# Tuning an antibody against a bacterial STAS domain

The binder covered a mostly helical surface of a bacterial STAS domain-containing protein, where alanines and larger hydrophobic side chains lay among polar residues and charged loops. It was an antibody Fv, made of heavy-chain (HC) and light-chain (LC) variable domains.

Target sequence: MPIEYRKNLAVLTDNVTVEEAEGLLGWVQERPEARVDLAGCQHLHTAVLQVLMAADLRVTAWPADAELTAWLRTVLRDRQAA

Starting design: VH: QVQLQESGPGLVKPSETLSLTCTVSGFKLRVFLIHWVRQAPGKGLEWLGVIGNRGNTYYNTPFTSRLTISVDTSKNQFSLKLSSVTAADTAVYYCARLIVLYFAHWGQGTLVTVSS VL: EIVLTQSPDFQSVTPKEKVTITCRASQSVDSTLHWYQQKPDQSPKLLIKHASTLVSGIPSRFSGSGSGTDFTLTINSLEAEDAATYYCQQGDSLPPTFGQGTKLEIK

Every structure and every effect on binding described here was predicted by computer rather than measured. Numbering is sequential along each chain, not an antibody scheme. Binder residues are marked HC or LC, and unmarked residues belong to the target.

At the start, HC R30 hydrogen-bonded to the backbone of target V28 and R31, while HC V31 nestled among L25, V28, Q29, A54 and A55. HC R54 formed a salt bridge with D56, CDR-H3 rested on V18 and A47, and LC D92 hydrogen-bonded to H45.

## Candidate 1

HC R30G with LC G91A/S93M/L94F scored below the starting design. The complex could not be modelled reliably, leaving its contacts unknown. Glycine has no side chain to replace the arginine's bonds to the target backbone, a plausible cost, although the three CDR-L3 swaps near T46 may also have contributed.

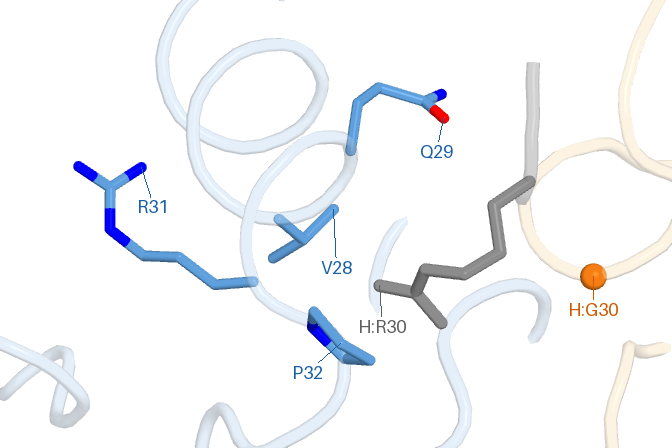
HC R30G, overlaid on the earlier pose beside target V28, Q29, R31 and P32, with the old side chain gray, the new residue orange and the target blue. These views use one predicted model apiece and draw its polar contacts as dashes; the text counts only contacts that most of the models share.

## Candidate 2

HC L33A/G55E/Y58F/V100L was predicted to be harmful. No dependable binding arrangement emerged. HC L33 had rested against Q50 and A54, and HC V100 against A47, so shrinking one and reshaping the other may have spoiled the fit along that helix.

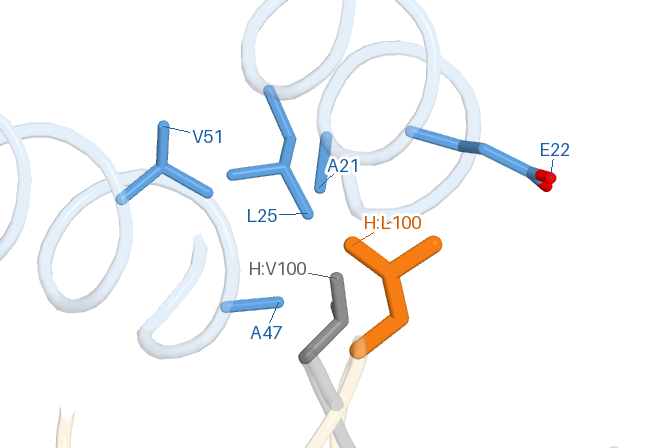
HC V100L with target A21, E22, L25, A47 and V51.

## Candidate 3

Predicted binding was weaker with HC R30Y/L33D and LC H50R, so the starting design stayed in place. The antibody's position was uncertain. Tyrosine probably could not reproduce the backbone bonds of HC R30, and aspartate introduced a charge where HC L33 had supplied nonpolar packing. LC H50 had made no lasting target contact.

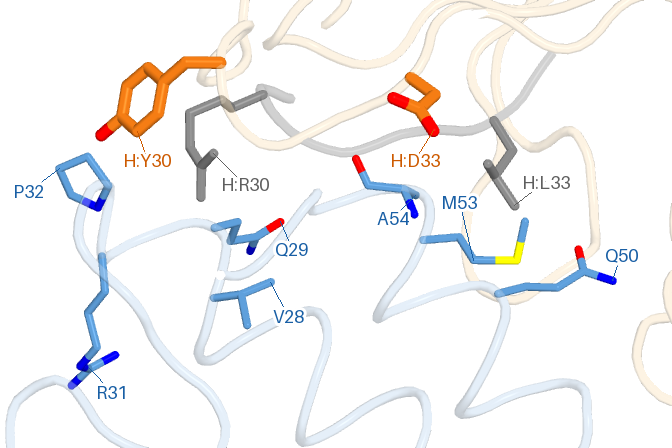
HC R30Y/L33D with target V28, R31, P32, Q50 and A54.

## Candidate 4

HC V31H/R54Y/V100I scored far above the start and became the best design so far. In CDR-H3, HC V100 had touched A47, whereas the larger isoleucine lay against A21, E22 and L25 on another helix. In CDR-H2, HC R54 had paired with D56 but sat near positively charged R77 and R79. Tyrosine packed against D56 and R77 instead, plausibly relieving repulsion at the price of a salt bridge.

In CDR-H1, HC H31 kept only Q29 among the valine's partners. Its neighbours adjusted: HC F32 reached L25, and HC R30 traded a main-chain bond with Q29 for one with A55. HC N56 lost its bond to M53. Because the swaps came together, none could take the credit alone.

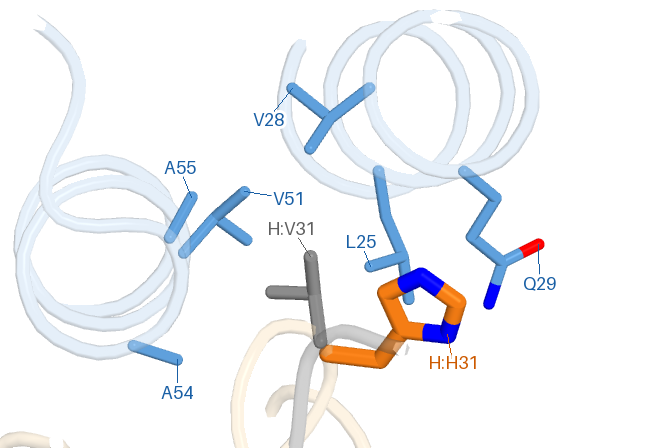
HC V31H with target L25, V28, Q29, A54 and A55.

## Candidate 5

HC H31T/H35Q with LC D92T was expected to hurt badly. It gave no trustworthy complex. The replaced residues had all met polar partners: HC H31 lay against Q29, HC H35 bonded to Q50, and LC D92 bonded to H45. Hydrogen bonds depend on reach and angle, so other polar side chains may not have been adequate substitutes.

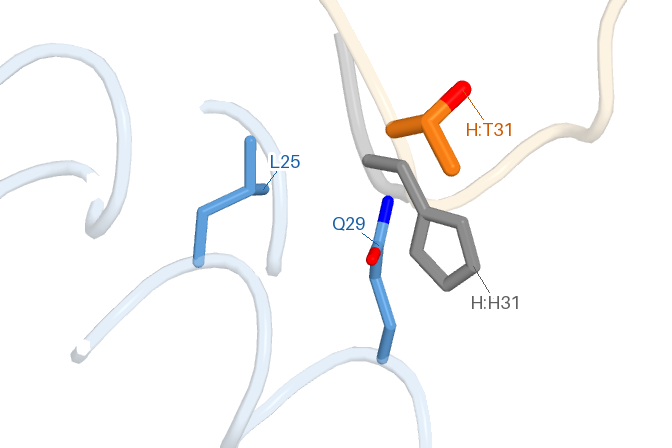
HC H31T with target L25 and Q29.

## Candidate 6

HC L29D/Y54L/I100M plus LC D92S scored far below the best design so far. The new contacts could not be established. The swaps removed the ring lying against D56 and R77, put flexible methionine in place of the branched residue beside L25, and shortened the partner of H45. Any of these could have mattered.

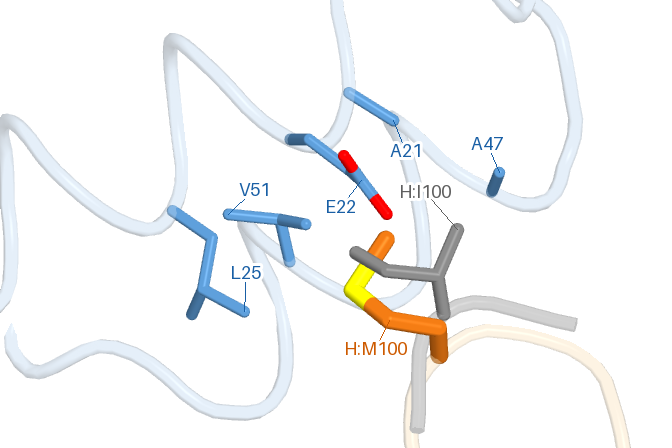
HC I100M with target A21, E22, L25, A47 and V51.

## Candidate 7

With HC R30K/F32W/L33F, predicted binding was much weaker. The antibody found no convincing placement. Lysine keeps arginine's charge but lacks the broad guanidinium group that can donate hydrogen bonds to several backbone carbonyls, here those of V28, R31 and P32. The larger aromatics may also have crowded L25 and the helix bearing Q50, M53 and A54.

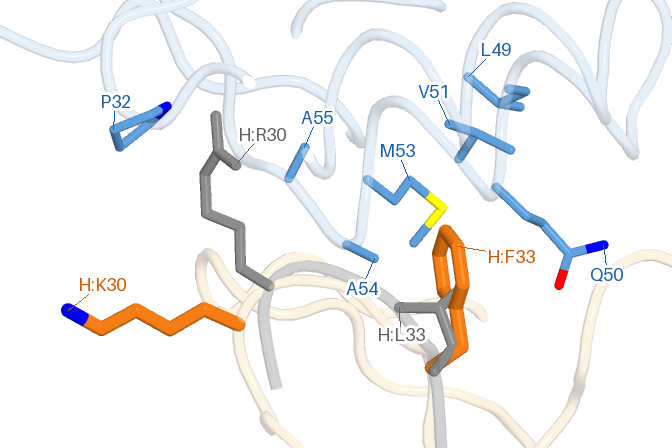
HC R30K/L33F, overlaid on the earlier pose, with target P32, Q50, M53, A54 and A55.

## Candidate 8

The CDR-H2 swaps HC Y54H/N56Y/T57V were predicted to be very harmful. With no reliable structure, the cause remained conjectural. HC N56 had touched V75 and bonded to its backbone, a close approach that bulky tyrosine might not manage, while histidine offered D56 and R77 a smaller ring.

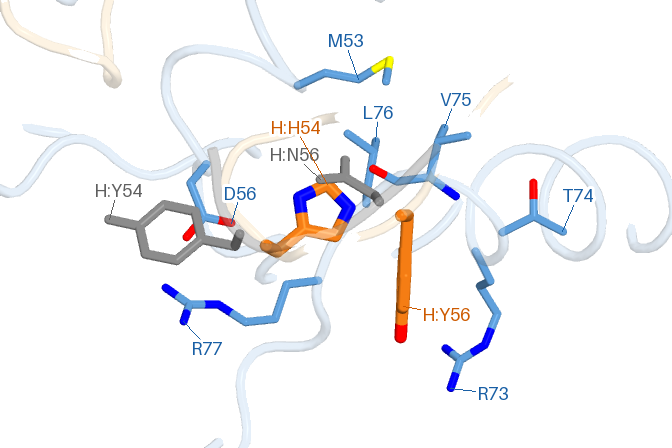
HC Y54H/N56Y with target D56, T74, V75 and R77.

## Candidate 9

HC H31V/Y54H/I100V with LC P95T, which restored two starting valines, scored far below the best design so far. HC V31 regained its broad contacts, but HC V100 only grazed the target, HC H54 lacked the tyrosine's contact with R77, and HC R30 and HC F32 let go of A55 and L25, respectively. LC T95 had no steady partner. One snugly packed residue apparently could not offset looser contacts elsewhere.

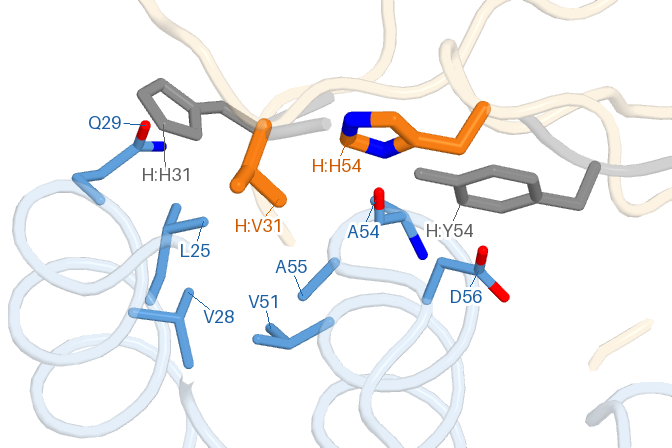
HC H31V/Y54H with target L25, Q29, A54, A55 and D56.

## Candidate 10

A large loss in predicted binding followed HC L33F/T57R with LC L94V. The binding geometry was unresolved. HC T57 and LC L94 had only brushed the target, whereas HC L33 had sat against Q50, M53 and A54. As in candidate 7, phenylalanine may have been too bulky there, though it was never tested alone.

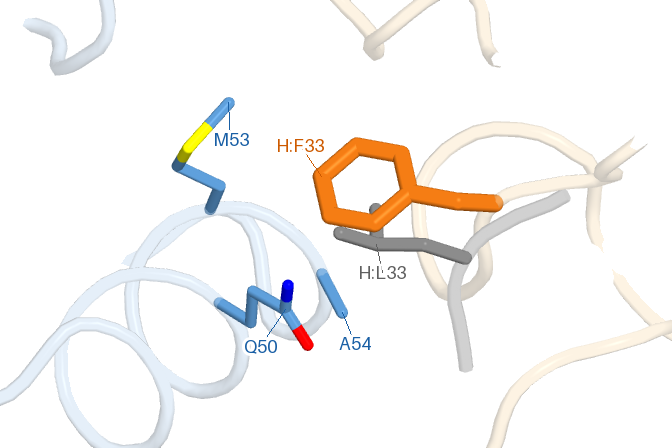
HC L33F with target Q50, M53 and A54.

## Candidate 11

HC Y54F/T57K with LC D92E was expected to hurt. Without its hydroxyl, the ring of HC F54 lay on A54, A55 and D56, meeting R77 through a backbone hydrogen bond instead of packing. LC E92 still bonded to H45, and HC K57 remained peripheral. Although HC N56 regained its bond to M53, HC R30 lost its bond to R31, its packing on P32 and its main-chain bond with A55, which may explain the decline.

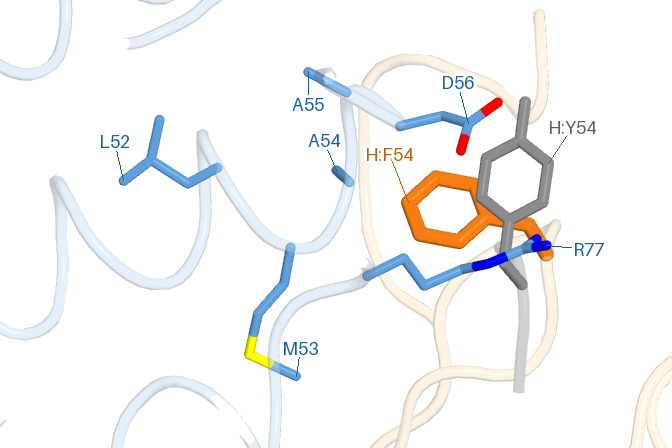
HC Y54F with target A54, A55, D56 and R77.

## Candidate 12

Predicted binding was far weaker for HC R30K/L33N/Y54K. No credible complex was obtained. Besides giving up the arginine's bonding geometry and the leucine's nonpolar surface, this candidate returned a positive charge to the position facing R77, possibly reviving repulsion.

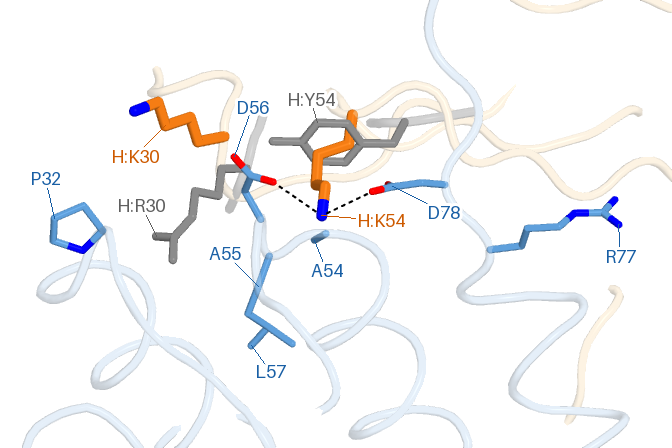
HC R30K/Y54K with target P32, A55, D56 and R77.

## Candidate 13

LC D30G/T32S/D92E/S93T was predicted to be helpful and replaced candidate 4 as the best design so far. LC E92, one methylene longer than aspartate, kept a hydrogen bond to H45 and now packed against it, while losing the backbone bond to it. LC T93 skimmed T46 as serine had, and neither CDR-L1 position engaged the target steadily. The extra reach was a plausible benefit, but glutamate had also appeared in lower-scoring candidate 11, so the accompanying swaps mattered.

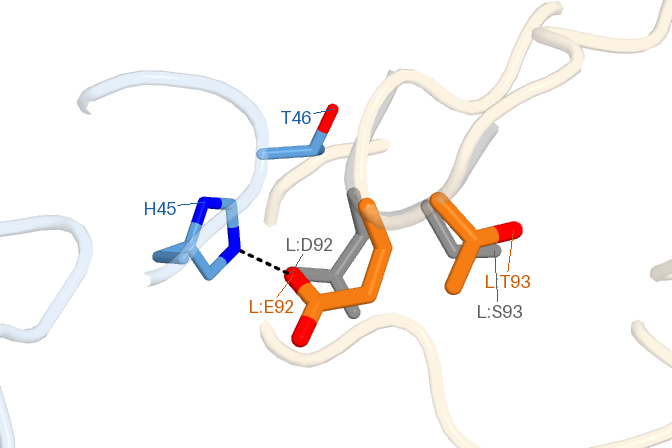
LC D92E/S93T with target H45 and T46.

## Candidate 14

HC G52S/A104D with LC P96S scored above candidate 13 and was carried forward. HC G52 had scarcely reached M53; serine packed against it, and HC V50 joined in. HC N56 moved its backbone partner from V75 to T74, while HC R30 lost its bond to P32 and HC F32 left L25. Closer packing around the methionine may have helped. The other two swaps made no steady target contact, though indirect effects remained possible.

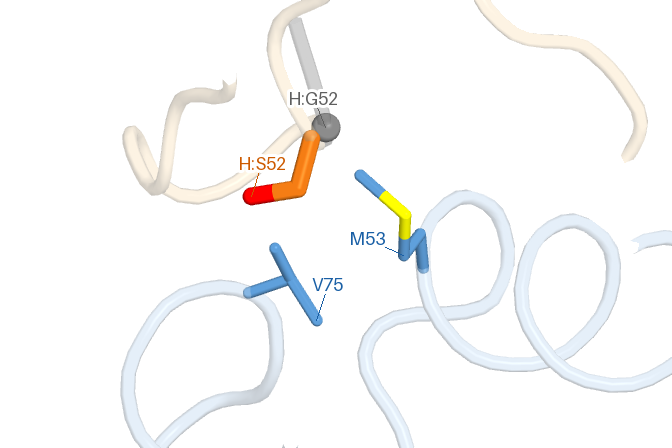
HC G52S with target M53 and V75.

## Candidate 15

HC Y54E/N56W/Y58V was predicted to be strongly harmful. HC E54 gained a salt bridge with R77 but sat near negatively charged D56, mirroring the starting arginine's problem: either charge met both a partner and a repelling neighbour. HC W56 still touched T74 and V75 but lost the hydrogen bond, and HC V58 gave up the tyrosine's packing on W71. All three could have contributed.

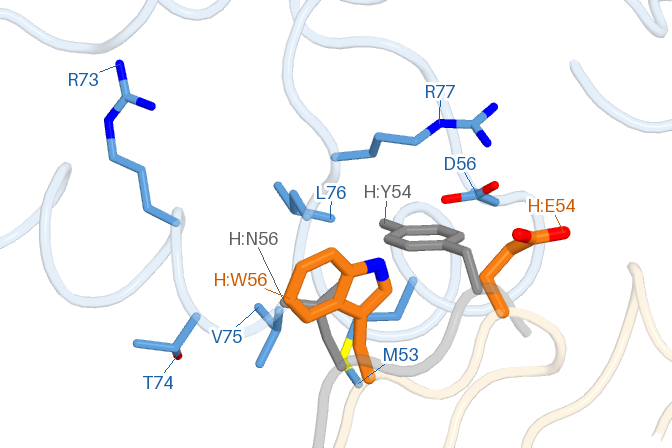
HC Y54E/N56W with target D56, T74, V75 and R77.

## Candidate 16

HC N56L/L98I with LC T93R/L94Q scored far below the best design so far. Its placement was too uncertain to interpret. Leucine resembles asparagine in size, but its side chain cannot bond to the T74 backbone. Altered branching at HC L98, against Q50, or the larger, polar CDR-L3 side chains near T46 may have added to the cost.

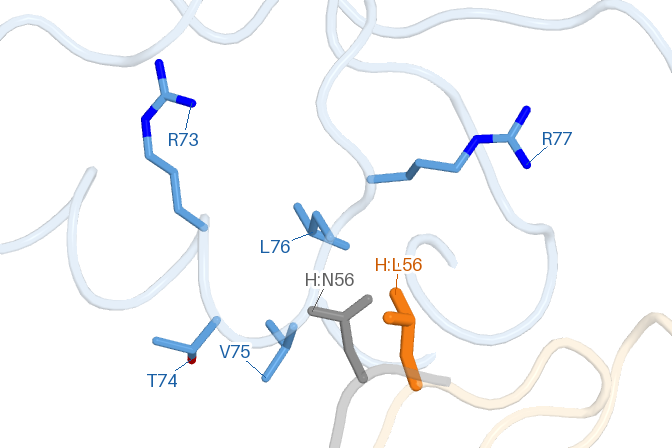
HC N56L with target R73, T74, V75, L76 and R77.

## Candidate 17

For HC R30I/N56T/I100F, predicted binding was much weaker. HC I30 kept the main-chain bond with A55 but none of the arginine's side-chain bonds. HC T56 bonded to V75 instead of T74, and M53 lost HC V50 and HC S52 while gaining HC Y54. HC F100 retained most of the isoleucine's contacts, exchanging A47 for V51, so the missing arginine was the more obvious suspect, though an unproven one.

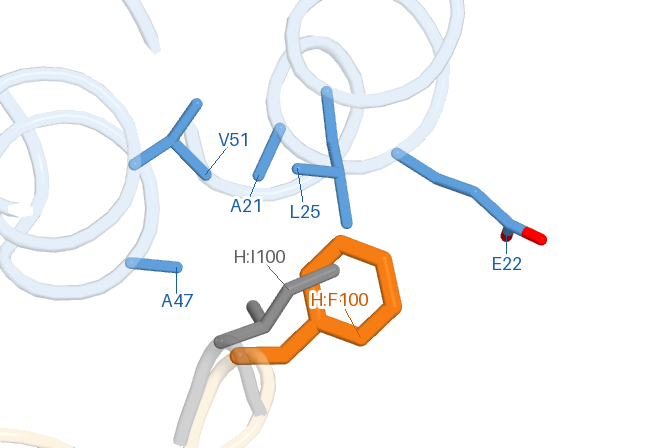
HC I100F with target A21, E22, L25, A47 and V51.

## Candidate 18

HC R30M/L33D/Y54W/L101I was expected to hurt greatly. The prediction did not settle on a clear complex. Methionine's side chain cannot donate the arginine's hydrogen bonds, and aspartate would be costly to bury against M53 and A54. Enlarging HC Y54 and reshaping HC L101, which had touched H45 and A47, may have disturbed the fit further.

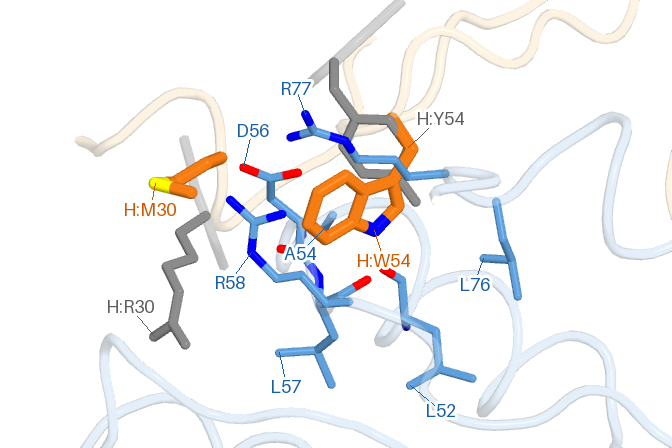
HC R30M/Y54W, overlaid on the earlier pose, with target A54, D56, L76 and R77.

## The resulting design

Candidate 14 was the overall best, combining its own swaps with those of candidates 4 and 13: HC V31H/G52S/R54Y/V100I/A104D and LC D30G/T32S/D92E/S93T/P96S. It scored far above the start, and its interface was predicted with confidence.

Final design: VH: QVQLQESGPGLVKPSETLSLTCTVSGFKLRHFLIHWVRQAPGKGLEWLGVISNYGNTYYNTPFTSRLTISVDTSKNQFSLKLSSVTAADTAVYYCARLIILYFDHWGQGTLVTVSS VL: EIVLTQSPDFQSVTPKEKVTITCRASQSVGSSLHWYQQKPDQSPKLLIKHASTLVSGIPSRFSGSGSGTDFTLTINSLEAEDAATYYCQQGETLPSTFGQGTKLEIK

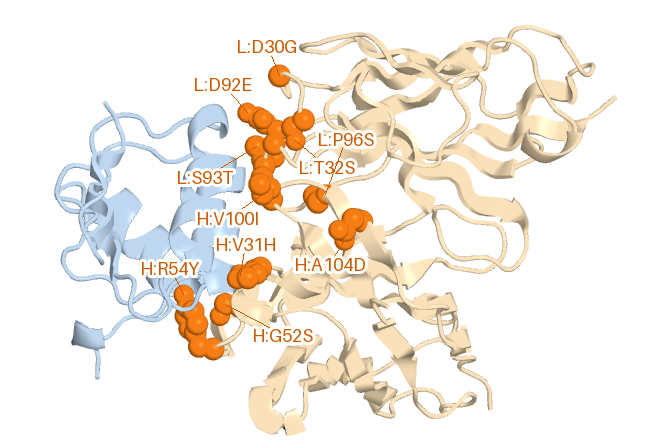
The whole final complex, with the target pale blue, the binder pale orange and side chains that differ from the start as orange spheres.

## What this target wants from a binder

The predictions favored hydrogen-bond donors facing the target's exposed backbone: arginine at HC 30 for V28, R31 and A55, and compact asparagine at HC 56 for T74. Between them, they favored aliphatic packing on the helices, with leucine at HC 33 against Q50, M53 and A54, and isoleucine at HC 100 against A21, E22, L25 and A47. At HC 54, between oppositely charged D56 and R77, the best designs carried neutral tyrosine.

Around that core, the favored design placed histidines at HC 31 and HC 35 against Q29 and Q50, small serine at HC 52 against M53, tyrosine at HC 58 against W71, and glutamate at LC 92 against H45.

The predictions argued against replacing HC R30, even with lysine; making HC L33 smaller, aromatic or polar; placing either charge at HC 54; and putting bulky or nonpolar residues at HC 56. Every candidate changed several positions at once, so these preferences remained inferences from combinations.